The target was a fibronectin type III domain-containing protein from Alistipes.

Target sequence: MKKLLPLLFLLLPVGCEVLEEDISHDRVPVVAPADKVSVAAGTVDFRWAAVEYATGYEFTAVSPSFAAAGRVVADTVIRADTLARRFGCRLSLPAGEYEWCVTGFNGGYKTPSEIRSLTVLPAEEPQEPSQSE

Starting binder sequence: GEIVMKYLDFIVKDKNGNVLYAASHLVPARGKDVKLTEEQKAEIREVVANYSDAGPGARYEAHLAPLFSAEYQYSYDVDDLLNQ

Folding the sequences together gives this model.
Amino acid sequence: MKKLLPLLFLLLPVGCEVLEEDISHDRVPVVAPADKVSVAAGTVDFRWAAVEYATGYEFTAVSPSFAAAGRVVADTVIRADTLARRFGCRLSLPAGEYEWCVTGFNGGYKTPSEIRSLTVLPAEEPQEPSQSE
Amino acid sequence: GEIVMKYLDFIVKDKNGNVLYAASHLVPARGKDVKLTEEQKAEIREVVANYSDAGPGARYEAHLAPLFSAEYQYSYDVDDLLNQ
């Protein structure tokens, strides 16, 4: 009458095996700019090194900050070539305050978000030669 | 010697060693001999000019690495590269 014995069967986890390496404990090795630095206005080059087993990176930059619901300045995905060891995003930035973040990802995992801050200084105007005396 | 394409990494640091700027330039190399285009030299000159007034102690580094390695093979004086 009572014939159900598969209660043990219900205790087994049922899920798809993730074939990707778990990179959720890795960190993106940021090269430039260092956190909390001031840099010159104009072209700012955001650079990082490869994360082993990442297939892409998401780069996000905002002004003035993520917490202040800042304006999105960049939000882009960079796909990784399996042999490439250098990655980056180049932006033209006016003077101001910025925060930025890059995360590595693959088909199953992503690295932790690490928010960095940046101050972009006004460019100095070239001085024209002047005649005095 | 054979010409091989490599990265020339150009780096600007503040007096405390914090990296302010980094770029990778794809350059033809024969051993230590590298050839920069006039556009690449102009970019490096512009960056040097932008950081010359950022404060005393700014440092400029230039290093050569193979395309698929982070290991630096050679380092250069930036002025020598700009005057080649």

All structures and outcomes described here were predicted computationally, and none was measured in an assay.

The first variant had leucine in place of Ala70, a binder loop residue with no consistent target contact. The mutation was predicted to boost binding greatly, and the variant became the reference, the design on which further mutations were made and judged. Leu70 lay against the target's Arg85 and Arg86, probably because its longer side chain could reach the nonpolar stems of these arginines.

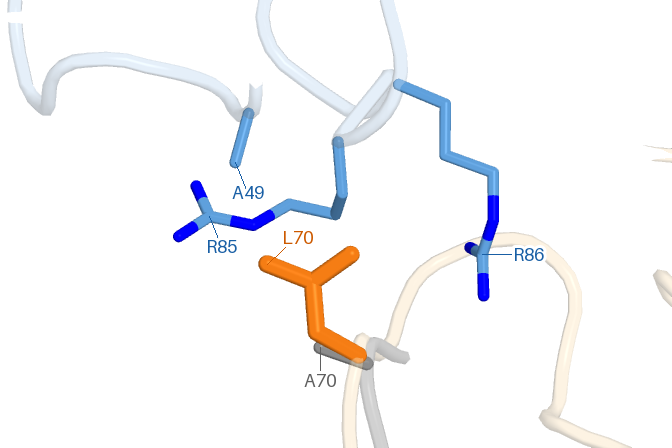
Leucine (orange) in place of the binder's Ala70 (gray), with target residues Ala49, Arg85 and Arg86 in blue. Throughout, dashed lines are the polar contacts of just the one model drawn; only those that persist from model to model count as bonds in the text.

Leucine was next put in place of Val19, a binder loop residue that rested on the target's Ala32 and shared a backbone hydrogen bond with its Ala34. Predicted binding diminished sharply, and the reference was kept. No reliable bound arrangement emerged, though leucine may have been too long for a site where the two backbones met.

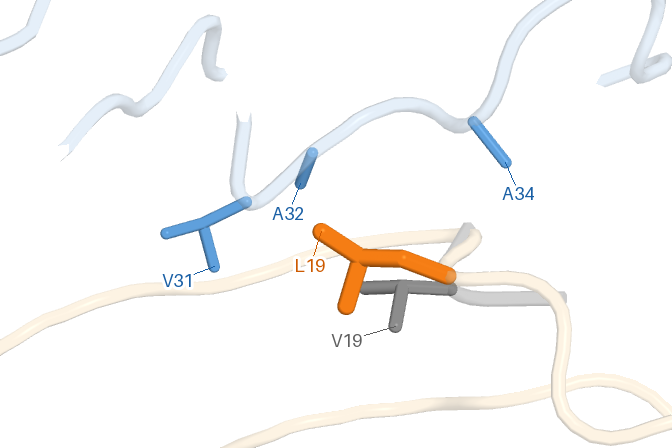
Leucine in place of Val19, overlaid on the reference pose beside the target's Val31, Ala32 and Ala34.

Another variant carried threonine in place of the same Val19. It was predicted to leave binding essentially unchanged and was not adopted. Threonine preserved both the contact with target Ala32 and the backbone bond to Ala34. Since it shares valine's size and branching but bears a hydroxyl, shape appeared to matter more here than strict hydrophobicity.

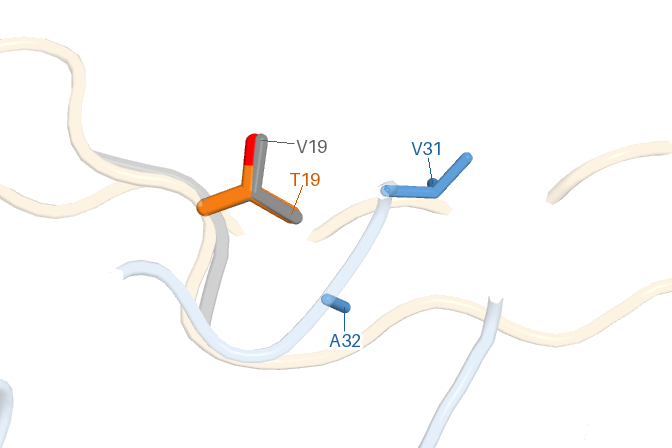
Threonine in place of Val19, with the target's Val31 and Ala32.

Glutamate in place of Tyr7, which lay in the binder's first strand against target Arg86, was then combined with leucine in place of Val19, the neighbour of target Ala32 and Ala34. The pair was predicted to diminish binding greatly and was dropped. The binder could not be placed with confidence. Because Leu19 alone had done the same, the effect of Glu7 remained unknown.

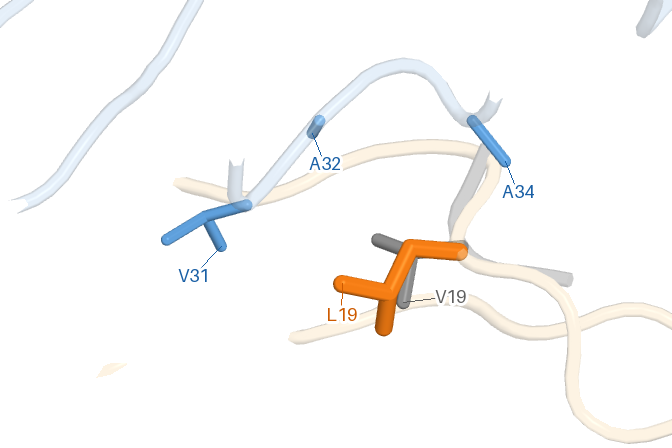
Leucine in place of Val19 in the double variant, overlaid on the reference pose near target Val31, Ala32 and Ala34.

The binder's first helix received serine in place of Glu43 and threonine in place of Tyr51. The glutamate had formed a salt bridge with target Arg90, close to the like-charged Asp45, while the tyrosine had covered target Val39 and Ala40. Computed binding fell steeply, so neither mutation was retained. No dependable complex was obtained, and the loss of the charge pair, the aromatic packing or both could have been responsible.

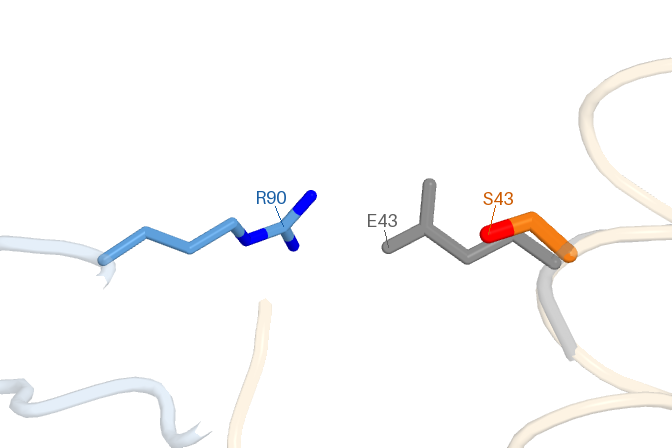
Serine in place of Glu43, overlaid on the reference pose with target Arg90.

In a binder loop, valine in place of Ser69 accompanied glutamate in place of Leu70. Ser69 had made a backbone hydrogen bond to target Arg86, and Leu70 had leaned on both Arg85 and Arg86. Together the mutations were predicted to diminish binding, and the reference stood. Glu70 formed a salt bridge with target Arg85, while Val69 only grazed Arg86. The new charge pair apparently did not make up for the lost packing and hydrogen bond.

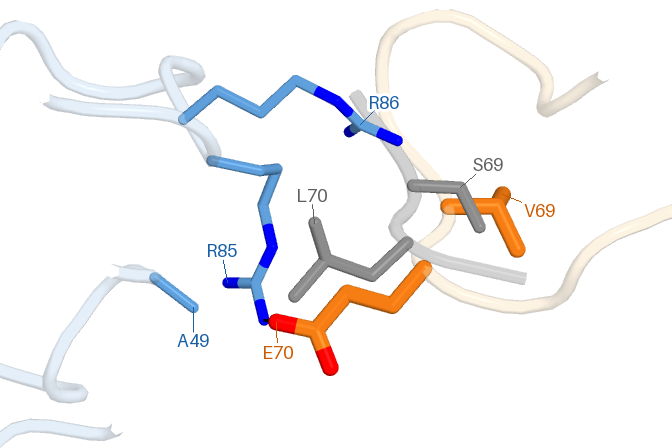
Glutamate in place of Leu70 and valine in place of Ser69, with target Ala49, Arg85 and Arg86.

The same loop was given glutamate in place of Phe68, which had touched the target's Leu83. Little change in binding was predicted, and phenylalanine stayed. Glu68 still lay against that leucine, suggesting that the contact did not require an aromatic ring.

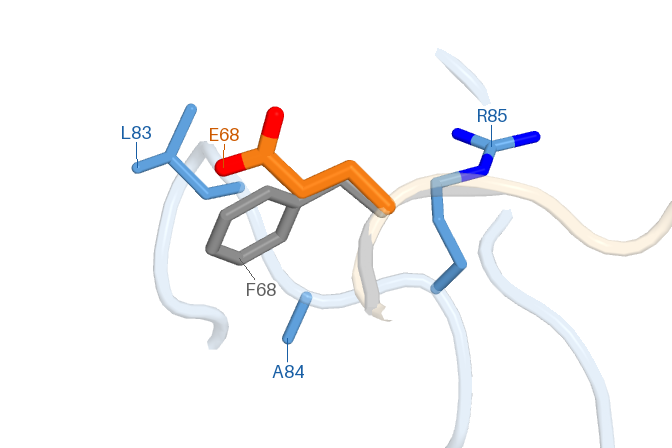
Glutamate in place of Phe68, with target Leu83, Ala84 and Arg85.

The next variant had phenylalanine in place of Ala22, in the binder's second strand, and glutamate in place of Asn50, in its first helix. Ala22 had lightly brushed target Val31, Ala32, Asp45 and Arg47, and Asn50 had just reached target Ala40. This combination was predicted to diminish binding severely and was set aside. It yielded no trustworthy pose. A ring may have crowded the space around position 22, although the glutamate could also have contributed.

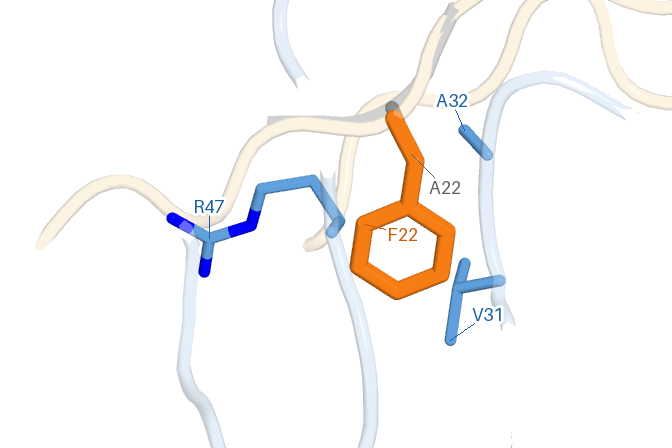
Phenylalanine in place of Ala22, overlaid on the reference pose with target Val31, Ala32 and Arg47.

Lysine in place of Asp53 was paired with aspartate in place of Pro66. In the reference, Asp53 of the first helix had no stable partner, and Pro66, in a loop, only skimmed target Arg86. A boost in binding was predicted, and both mutations passed into the new reference. Lys53 made marginal contact with target Glu124, as did Asp66 with target Arg86. Each placed a charge near its opposite, so electrostatic attraction was a plausible cause, but neither could be credited alone.

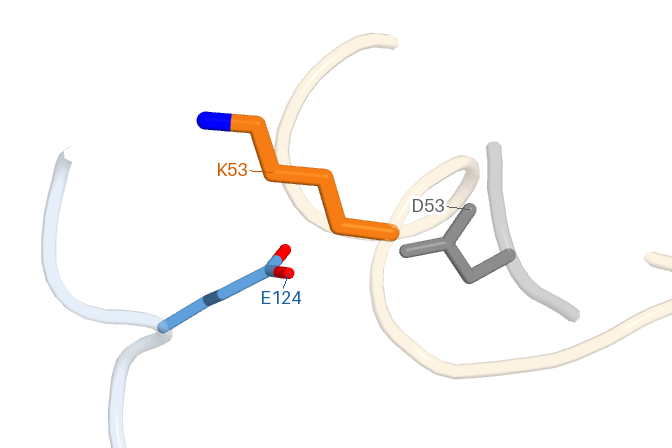
Lysine in place of Asp53, with target Glu124.

Tyrosine was then tried in place of the binder's Val19, which still met target Ala32 and bonded to the backbone of Ala34. It was predicted to diminish binding markedly, and valine was retained. Tyr19 kept the backbone bond but lay on target Val31, and the binder shifted. Its Ala22 gained a backbone hydrogen bond to target Arg47, while its Tyr7 left target Arg86 and its Tyr21 and Tyr51 lost hydrogen bonds to target Asp45 and Ala40, respectively. As with leucine, the site seemed unable to accommodate a larger side chain.

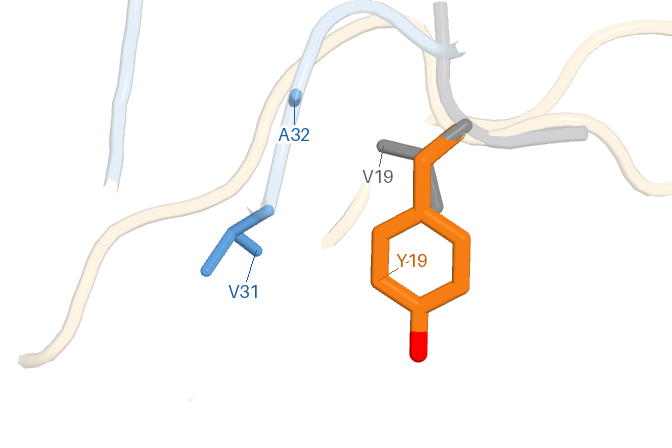
Tyrosine in place of Val19, with target Val31 and Ala32.

Isoleucine in place of Gly55 altered a binder loop position that had no persistent target contact. This variant was predicted to boost binding and became the reference. Ile55 made only glancing contact with target Ser38, Val39 and Leu121. Elsewhere, binder Ala54 settled on target Ala40 and binder Glu43 was no longer close to target Asp45, although the hydrogen bonds from Tyr21 to target Asp45 and from Tyr51 to target Ala40 disappeared. Replacing a flexible glycine may have steadied this region.

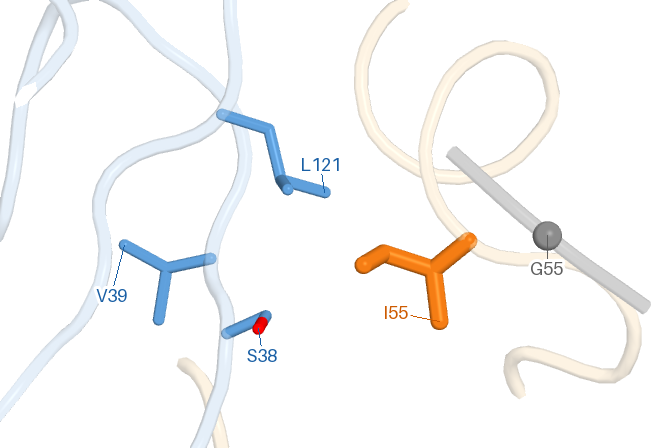
Isoleucine in place of Gly55, with target Ser38, Val39 and Leu121.

Two binder strands were mutated together, with aspartate in place of Tyr7 and tyrosine in place of Ala22. The old residues had rested on target Arg86 and Arg47, respectively. Binding was predicted to diminish, and the pair was not kept. Asp7 had no regular partner, whereas Tyr22 contacted target Val31, Arg47 and Arg86 and hydrogen-bonded to Arg86. Binder Asn50 and Ala54 also gained contact with target Ala123, and Ile55 with target Val39. However, binder Ser69 lost its bond to Arg86, and Leu70 its packing against Arg85 and Arg86. The losses around these target arginines probably outweighed the gains.

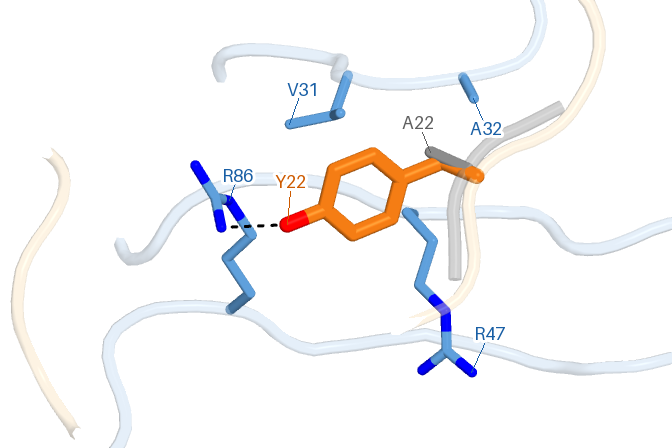
Tyrosine in place of Ala22, with target Val31, Ala32, Arg47 and Arg86.

Methionine was introduced in place of Asp9, which formed a salt bridge from the binder's first strand to target Arg86. Modelled binding was greatly diminished, leaving the reference as it was. The binder's placement became uncertain, consistent with a need for negative charge opposite this arginine.

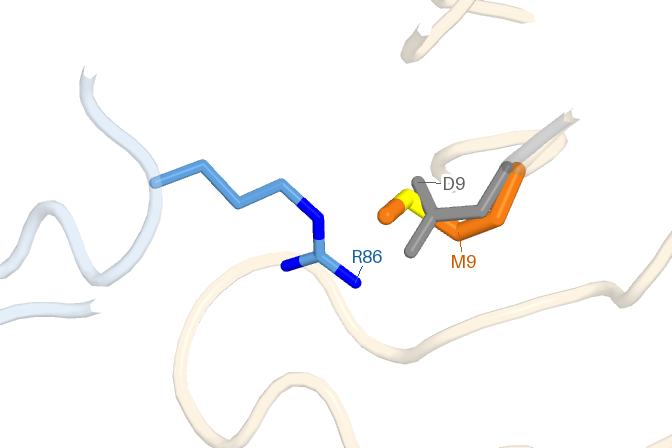
Methionine in place of Asp9, overlaid on the reference pose with target Arg86.

A separate variant had arginine in place of Asp9, the same partner of target Arg86. It was predicted to diminish binding, though less severely than methionine, and was also discarded. The binder adopted a different pose, with Arg9 against target Ala34. Both replacements removed the acidic group, and the alternative pose may have offered partial compensation in this case.

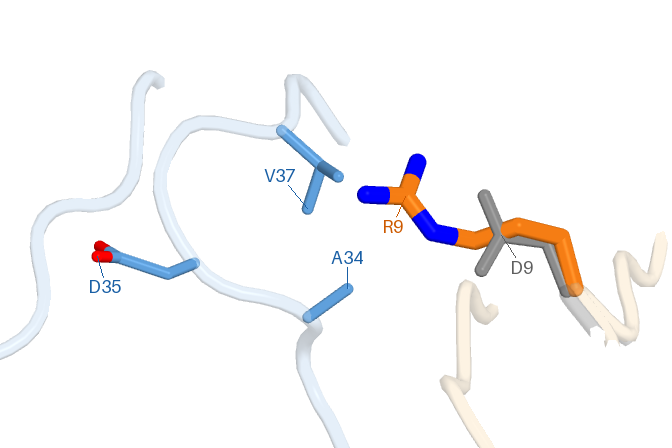
Arginine in place of Asp9, with the reference binder overlaid on the variant's pose near target Ala34, Asp35 and Val37.

Aspartate in place of Glu43 was combined with alanine in place of Ile55. The helical Glu43 had paired with target Arg90, and the loop residue Ile55 had grazed target Ser38, Val39 and Leu121. Predicted binding held about level, and the reference was unchanged. Neither new residue kept a steady contact, but binder Tyr51 regained its hydrogen bond to the backbone of target Ala40. The salt bridge and the isoleucine's bulk thus seemed dispensable in this combination. This hinted that losing Tyr51 had mattered in the earlier variant that also changed Glu43.

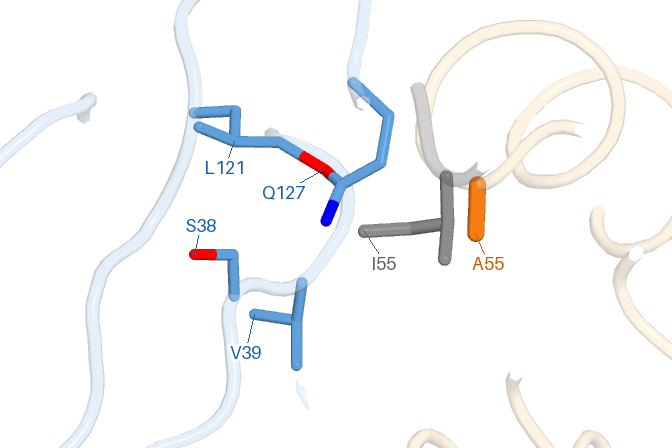
Alanine in place of Ile55, with target Ser38, Val39, Leu121 and Gln127.

Tyrosine in place of Phe68 added a hydroxyl to the binder loop residue adjoining target Leu83. It was predicted neither to boost nor to diminish binding appreciably, and was not carried forward. Tyr68 kept the contact, while binder Tyr21 gained a hydrogen bond to target Asp45 and Ala22 a backbone bond to target Arg47. The contacts did not explain why these additions brought no benefit.

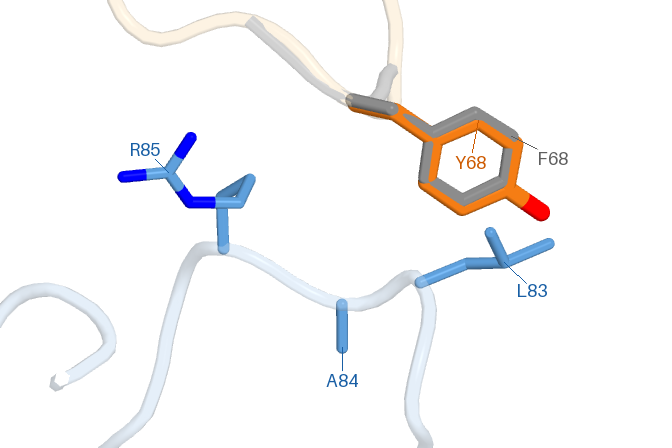
Tyrosine in place of Phe68, with target Leu83, Ala84 and Arg85.

The best design overall had lysine in place of Asp53, isoleucine in place of Gly55, aspartate in place of Pro66 and leucine in place of Ala70. It was predicted to bind far better than the starting design, with a confidently modelled interface.

Final binder sequence: GEIVMKYLDFIVKDKNGNVLYAASHLVPARGKDVKLTEEQKAEIREVVANYSKAIPGARYEAHLADLFSLEYQYSYDVDDLLNQ

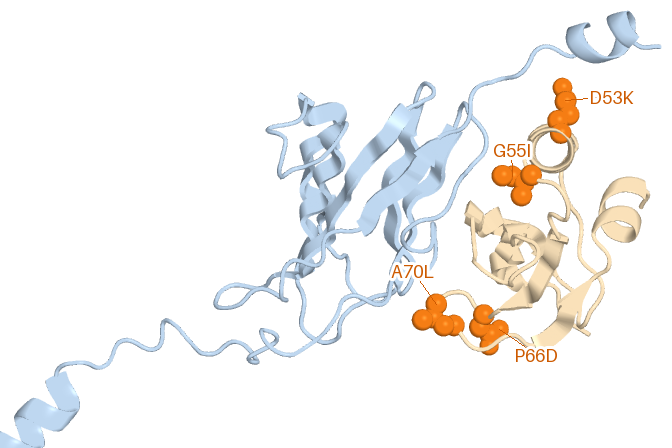
The whole final complex, with the target in pale blue, the binder in pale orange and the side chains that differ from the start as orange spheres.

Taken together, the predictions favored a binder that surrounded the target's Arg86, with an acidic residue at binder position 9 and a nonpolar side chain such as leucine at position 70, which also reached target Arg85. Binder Tyr7, Ser24 and Ser69 contacted Arg86 as well, although none was tested alone. At position 19 they favored a small, beta-branched residue, valine or threonine, beside the backbone bond to target Ala34. Results from paired mutations gave more tentative support to keeping Tyr51 over target Val39 and Ala40, keeping position 22 small, and placing complementary charges at positions 53 and 66. Isoleucine was preferred to glycine at position 55, where alanine may suffice, and position 68 accepted both aromatic and acidic residues. The changes to avoid, according to the predictions, were added bulk at position 19, removal of the acid at position 9, and new contacts gained at the expense of those made by Ser69 and Leu70.